Shaping a minibinder against BgtE-20066

The starting design is a helical minibinder of 67 residues, and the modelling cannot place it on its target with any confidence. That target is BgtE-20066, from the wheat powdery mildew fungus Blumeria graminis f. sp. tritici.

The target sequence, possibly one domain of the protein: MKINSHALIVQLLIYAETIYAVRPYLCPNDYTVTPERIEEALKIRWDYFFAQDVIEDGVLYRRFPIKYFANDYGSPRMNIYSVVTDEQRNILRVEYNVRQDFYECKEI

The starting binder: DYSEEELKEFARNNYGKIEHAQEAIRSSDDSEEKKKEYLRILKRIKEDLKENFGGMPEAQEVYDSIQ

Every structure and binding outcome here is predicted by computer, and none has been measured. Each mutant is made from the best design so far, called the current lead, and compared with it.

The binder is changed by I45Y, and what follows for predicted binding is enhancement. The design now takes a definite pose, with the new tyrosine in helix 2 lying against target F49, P65 and I66 and hydrogen bonding to the backbone of P65. A broad ring with a polar tip probably suits this site because it can both cover nonpolar surface and fix its own orientation. This mutant becomes the current lead.

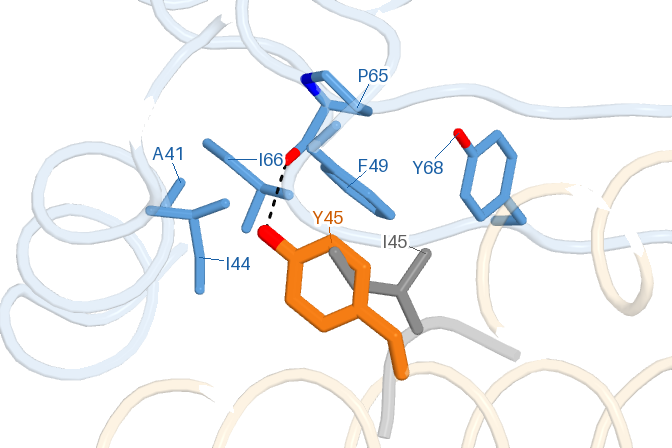
I45Y, with the old side chain in gray, the new one in orange, and target A41, I44, F49, P65, I66 and Y68 in blue. Here and below, any dashes link polar atoms that lie close in one sampled model; the description keeps to bonds found in a majority of the models.

In the R40N mutant, the modelled bond with the target is about as strong as in the current lead. The arginine in helix 2 forms a salt bridge with target E40, whereas the shorter asparagine makes no lasting contact. The bridge appears dispensable, although contacts also shift elsewhere. The mutation is not kept.

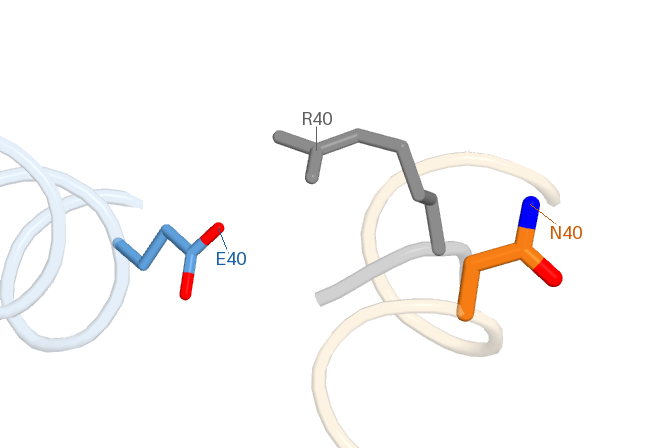
R40N beside target E40.

With F53W, predicted binding stays put. The phenylalanine in helix 2 has no consistent partner, and the larger tryptophan reaches target F69. Meanwhile binder N52 loses its hydrogen bond to the backbone of target Y68, so gain and loss may cancel. The binder keeps F53.

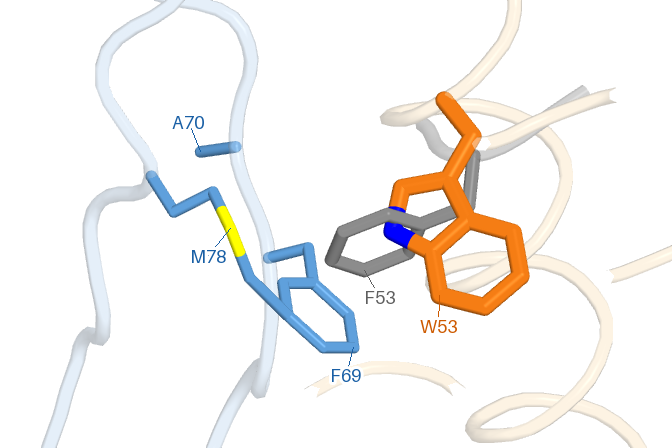
F53W with target F69, A70 and M78.

The expectation is that L49N weakens binding. The leucine in helix 2 rests against target Y68, and with asparagine the binder can no longer be placed reliably. A polar amide is costly to bury and is probably a poor substitute against this aromatic surface. Leucine stays.

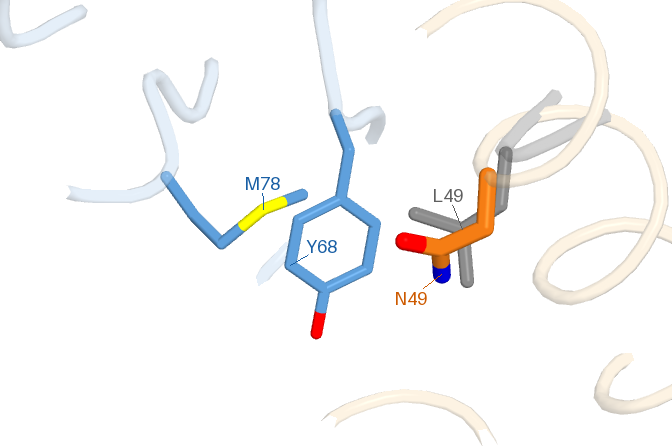
L49N with target Y68 and M78.

The mutation A24V brings a predicted impairment of binding. The alanine in helix 1 sits against target Y48, while the valine mutant has no settled pose. Valine branches right next to the backbone, which may crowd the contact or make the helix less stable. The current lead is unchanged.

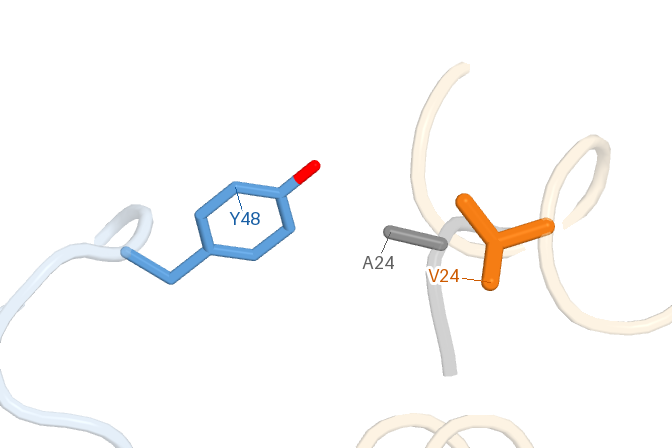
A24V beside target Y48.

In the I41A mutant, computed binding is far weaker than in the current lead. The isoleucine in helix 2 fits against target E40, K43 and I44, and trimming it to alanine leaves the pose uncertain. Even charged residues have nonpolar stems, and covering these along with target I44 seems to require a substantial hydrophobic side chain. Isoleucine is retained.

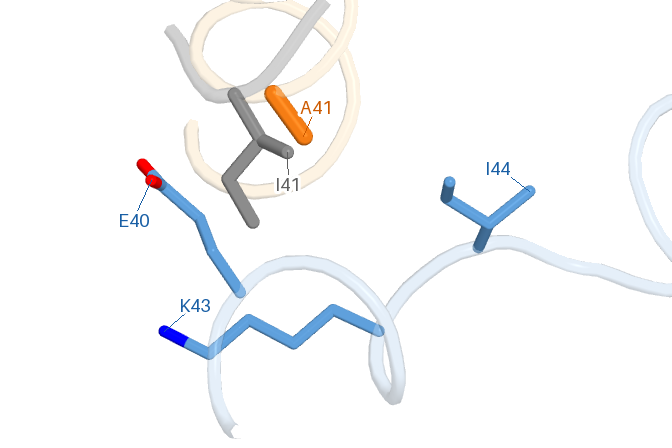
I41A with target E40, K43 and I44.

With D1Q and Y2M together, predicted binding goes down. In the binder's opening loop, D1 lies against target R77, forms a salt bridge with it, and hydrogen bonds through its backbone to target R99. Binder Y2 contacts target R77, M78 and R99. The double mutant cannot be placed with confidence, but because the charge and the ring go together, neither can be blamed alone. Both mutations are dropped.

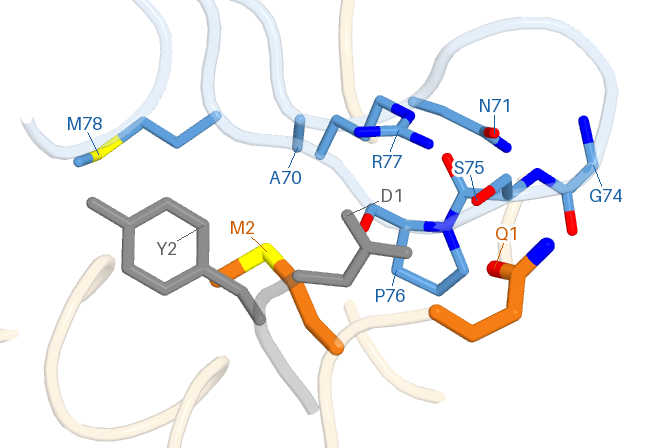
D1Q and Y2M laid onto the earlier design's pose, with target S75, P76, R77 and M78 among the residues drawn.

The prediction is that L7R leaves binding about unchanged. The leucine in helix 1 touches target P76 and M78, and arginine keeps only M78, presumably using its long stem. New contacts, from binder N14 to target Y68 and from binder Y45 to target F50, may make up the difference. The binder keeps L7.

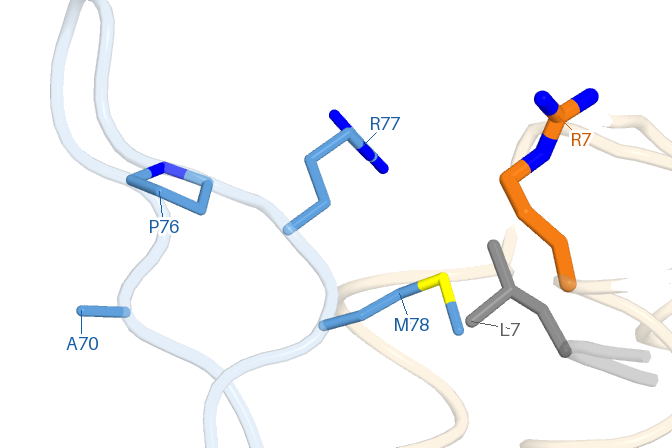
L7R with target A70, P76, R77 and M78.

The binder is changed by E4L and N14I, and the modelled result is enhanced binding. Both lie in helix 1, where position 4 has no stable contact before or after. At position 14, asparagine only grazes target Y68, whereas isoleucine settles against F50 and Y68. A hydrophobic side chain meeting aromatic rings is the likelier explanation, though this mutant cannot separate the two mutations. Both are carried forward.

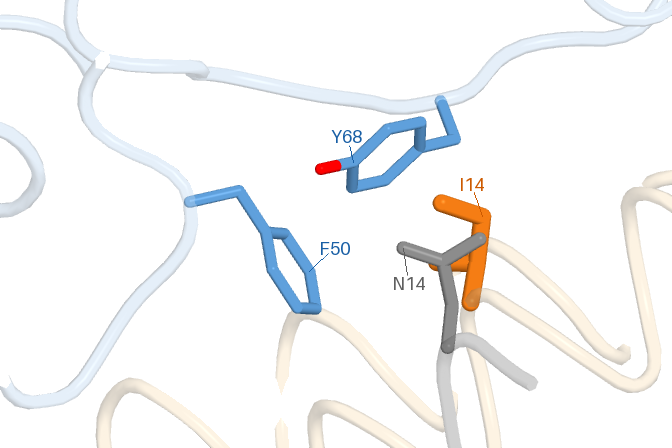
N14I with target F50 and Y68.

In the N52S mutant, the predicted bond with the target is stronger than in the current lead. The asparagine in helix 2 contacts target F69 and A70 and hydrogen bonds to the backbones of Y68 and A70. Serine keeps all of this except the bond to Y68. Elsewhere, binder L7 and M56 now reach target A70, and binder D1 meets target S75, suggesting that a smaller side chain lets the surfaces draw closer. This mutant becomes the current lead.

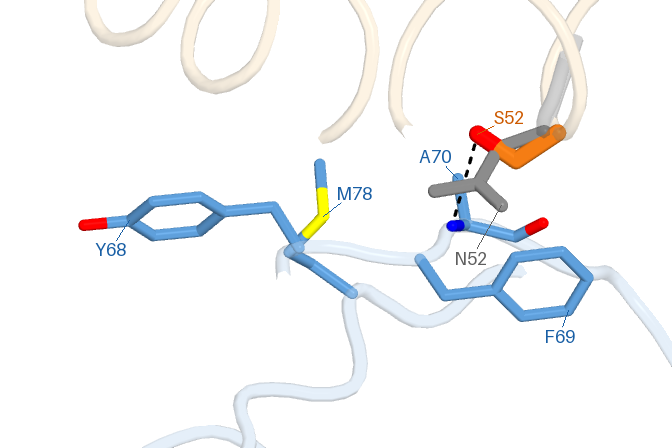
N52S with target Y68, F69, A70 and M78.

With R40E, computed binding goes down. The salt bridge to target E40 disappears, the glutamate finds no regular partner, and binder A24 loses touch with target Y48. Asparagine gave up the same bridge without evident cost in an earlier lead, so the likelier problem is a negative charge placed near another. Arginine stays.

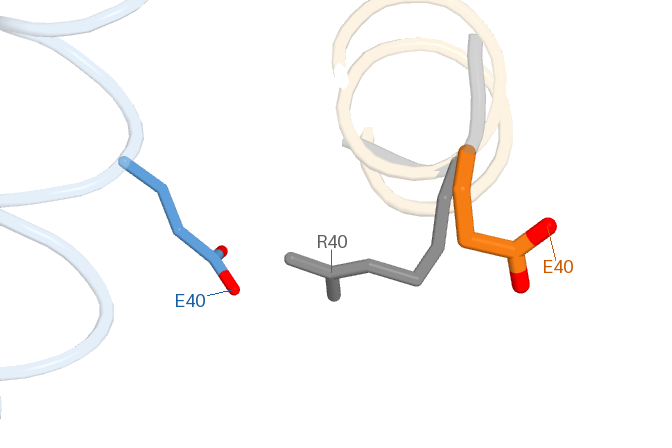
Binder mutation R40E beside target E40.

I18D is expected to weaken binding greatly. The isoleucine in helix 1 lies against target F49 and F50, while aspartate merely brushes F50. The pose shifts, and the binder's opening loop loses contacts with target S75, P76 and R77. A carboxylate is probably so ill suited to this aromatic patch that it disturbs the wider interface. The mutation is discarded.

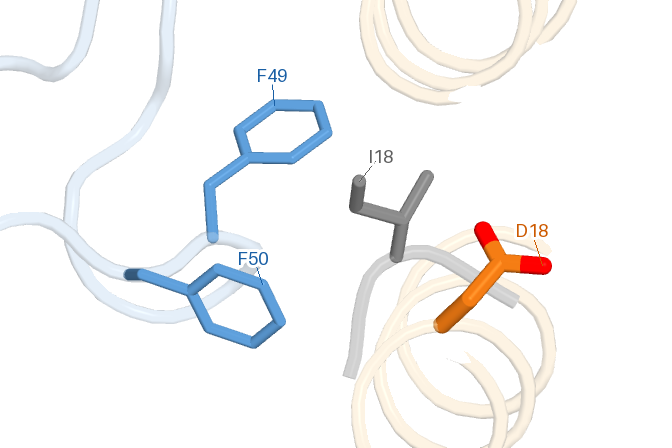
I18D with target F49 and F50.

The binder is changed by S52Q, and what follows is a large predicted impairment. Glutamine still contacts target F69 and A70, but its hydrogen bond goes to the backbone of N71 instead of A70. Binder D1 loses its hold on target S75 and R99, although binder Y2 and F10 gain contacts. Serine, asparagine and glutamine fare progressively worse as they lengthen, which points to limited room here. Serine remains.

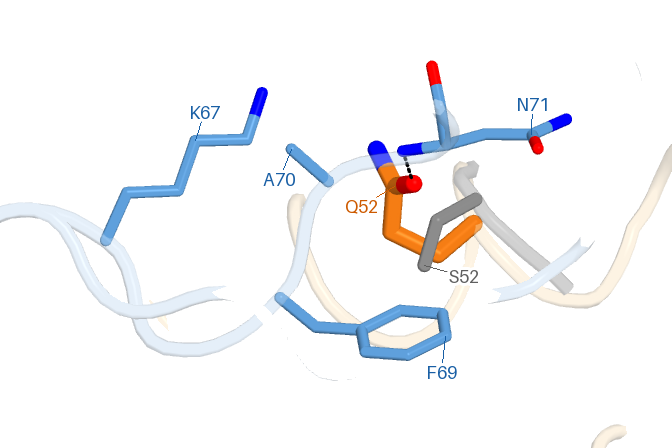
S52Q with target K67, F69, A70 and N71.

In the A24R mutant, modelled binding is about as strong as in the current lead. Arginine preserves alanine's contact with target Y48 and adds a hydrogen bond to the backbone of target D47, with no clear benefit. Since this long, flexible residue is tolerated, valine's difficulty more plausibly comes from branching than from size. Alanine is kept.

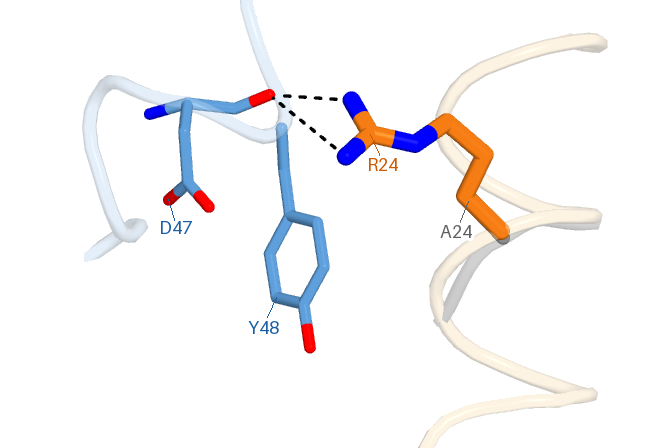
A24R with target D47 and Y48.

With I14N, predicted binding falls. Both side chains touch target Y68 in this comparison, so the local contacts explain little, though the binder's opening loop loses links to target S75 and P76 while gaining one to R99. Because binder L4 remains, this reversal isolates position 14 and supports a contribution from the isoleucine itself, probably through its nonpolar surface. Isoleucine stays.

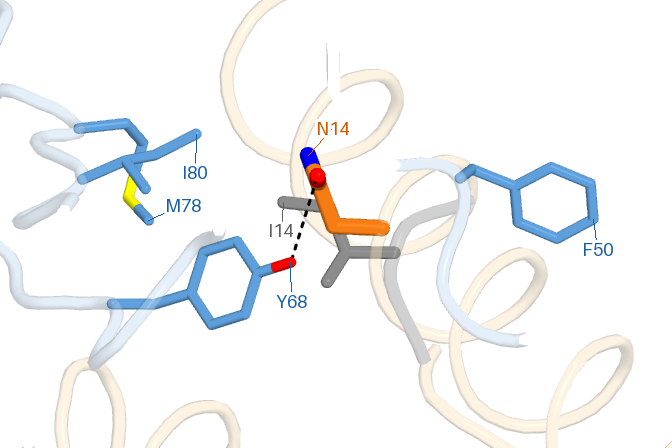
I14N with target F50, Y68, M78 and I80.

The prediction is that Y38E strengthens binding. The tyrosine in helix 2 contacts target I44 and Y48, while glutamate keeps only I44, and binder D48 loses its salt bridge to target K67. These contacts do not explain the gain. A negative charge may suit the neighbourhood of target K43 and R45, but the glutamate shows no salt bridge to either. The mutation is kept.

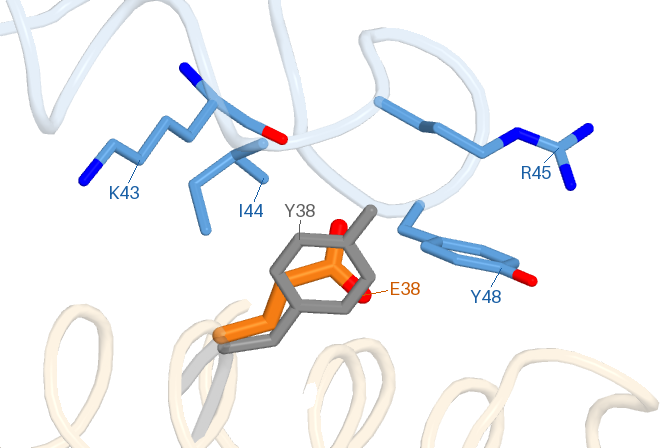
Y38E with target K43, I44, R45 and Y48.

The best design overall carries E4L, N14I, Y38E, I45Y and N52S. It has a confidently modelled interface and is predicted to bind far better than the starting design.

Its sequence: DYSLEELKEFARNIYGKIEHAQEAIRSSDDSEEKKKEELRILKRYKEDLKESFGGMPEAQEVYDSIQ

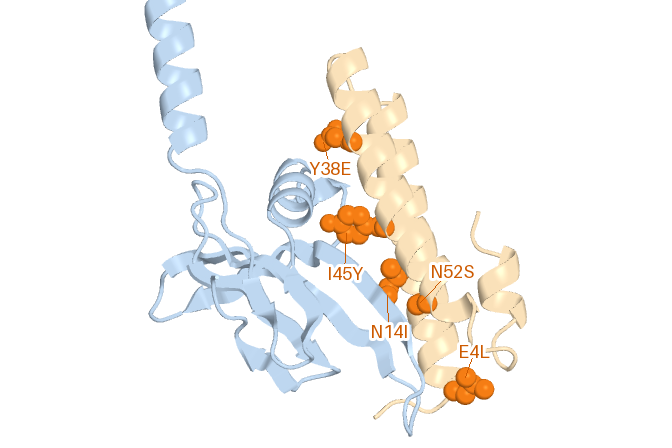
The final complex, with the target in pale blue, the binder in pale orange, and side chains that differ from the start as orange spheres.

Against this target, the predictions favor two helices that cover the nonpolar surface formed by target I44, F49, F50, Y68 and M78. The binder does well with tyrosine at 45, which combines packing with a hydrogen bond to the backbone of target P65, and with hydrophobic side chains at I14, I18, I41 and L49. Binder position 52 favors a small polar residue that bonds to the backbone of target A70. Binder D1 and Y2 are worth keeping as a pair, near target S75 to R77 and R99, and glutamate is preferred to tyrosine at binder position 38, for reasons that remain unclear.

On the binder, the predictions disfavor asparagine at 14 or 49, aspartate at 18, truncation at 41, a long side chain at 52, valine at 24, and a negative charge at 40 facing target E40. Positions 7 and 53 each tolerate the substitution tried, and an added contact at 24 or 53 does not by itself improve predicted binding.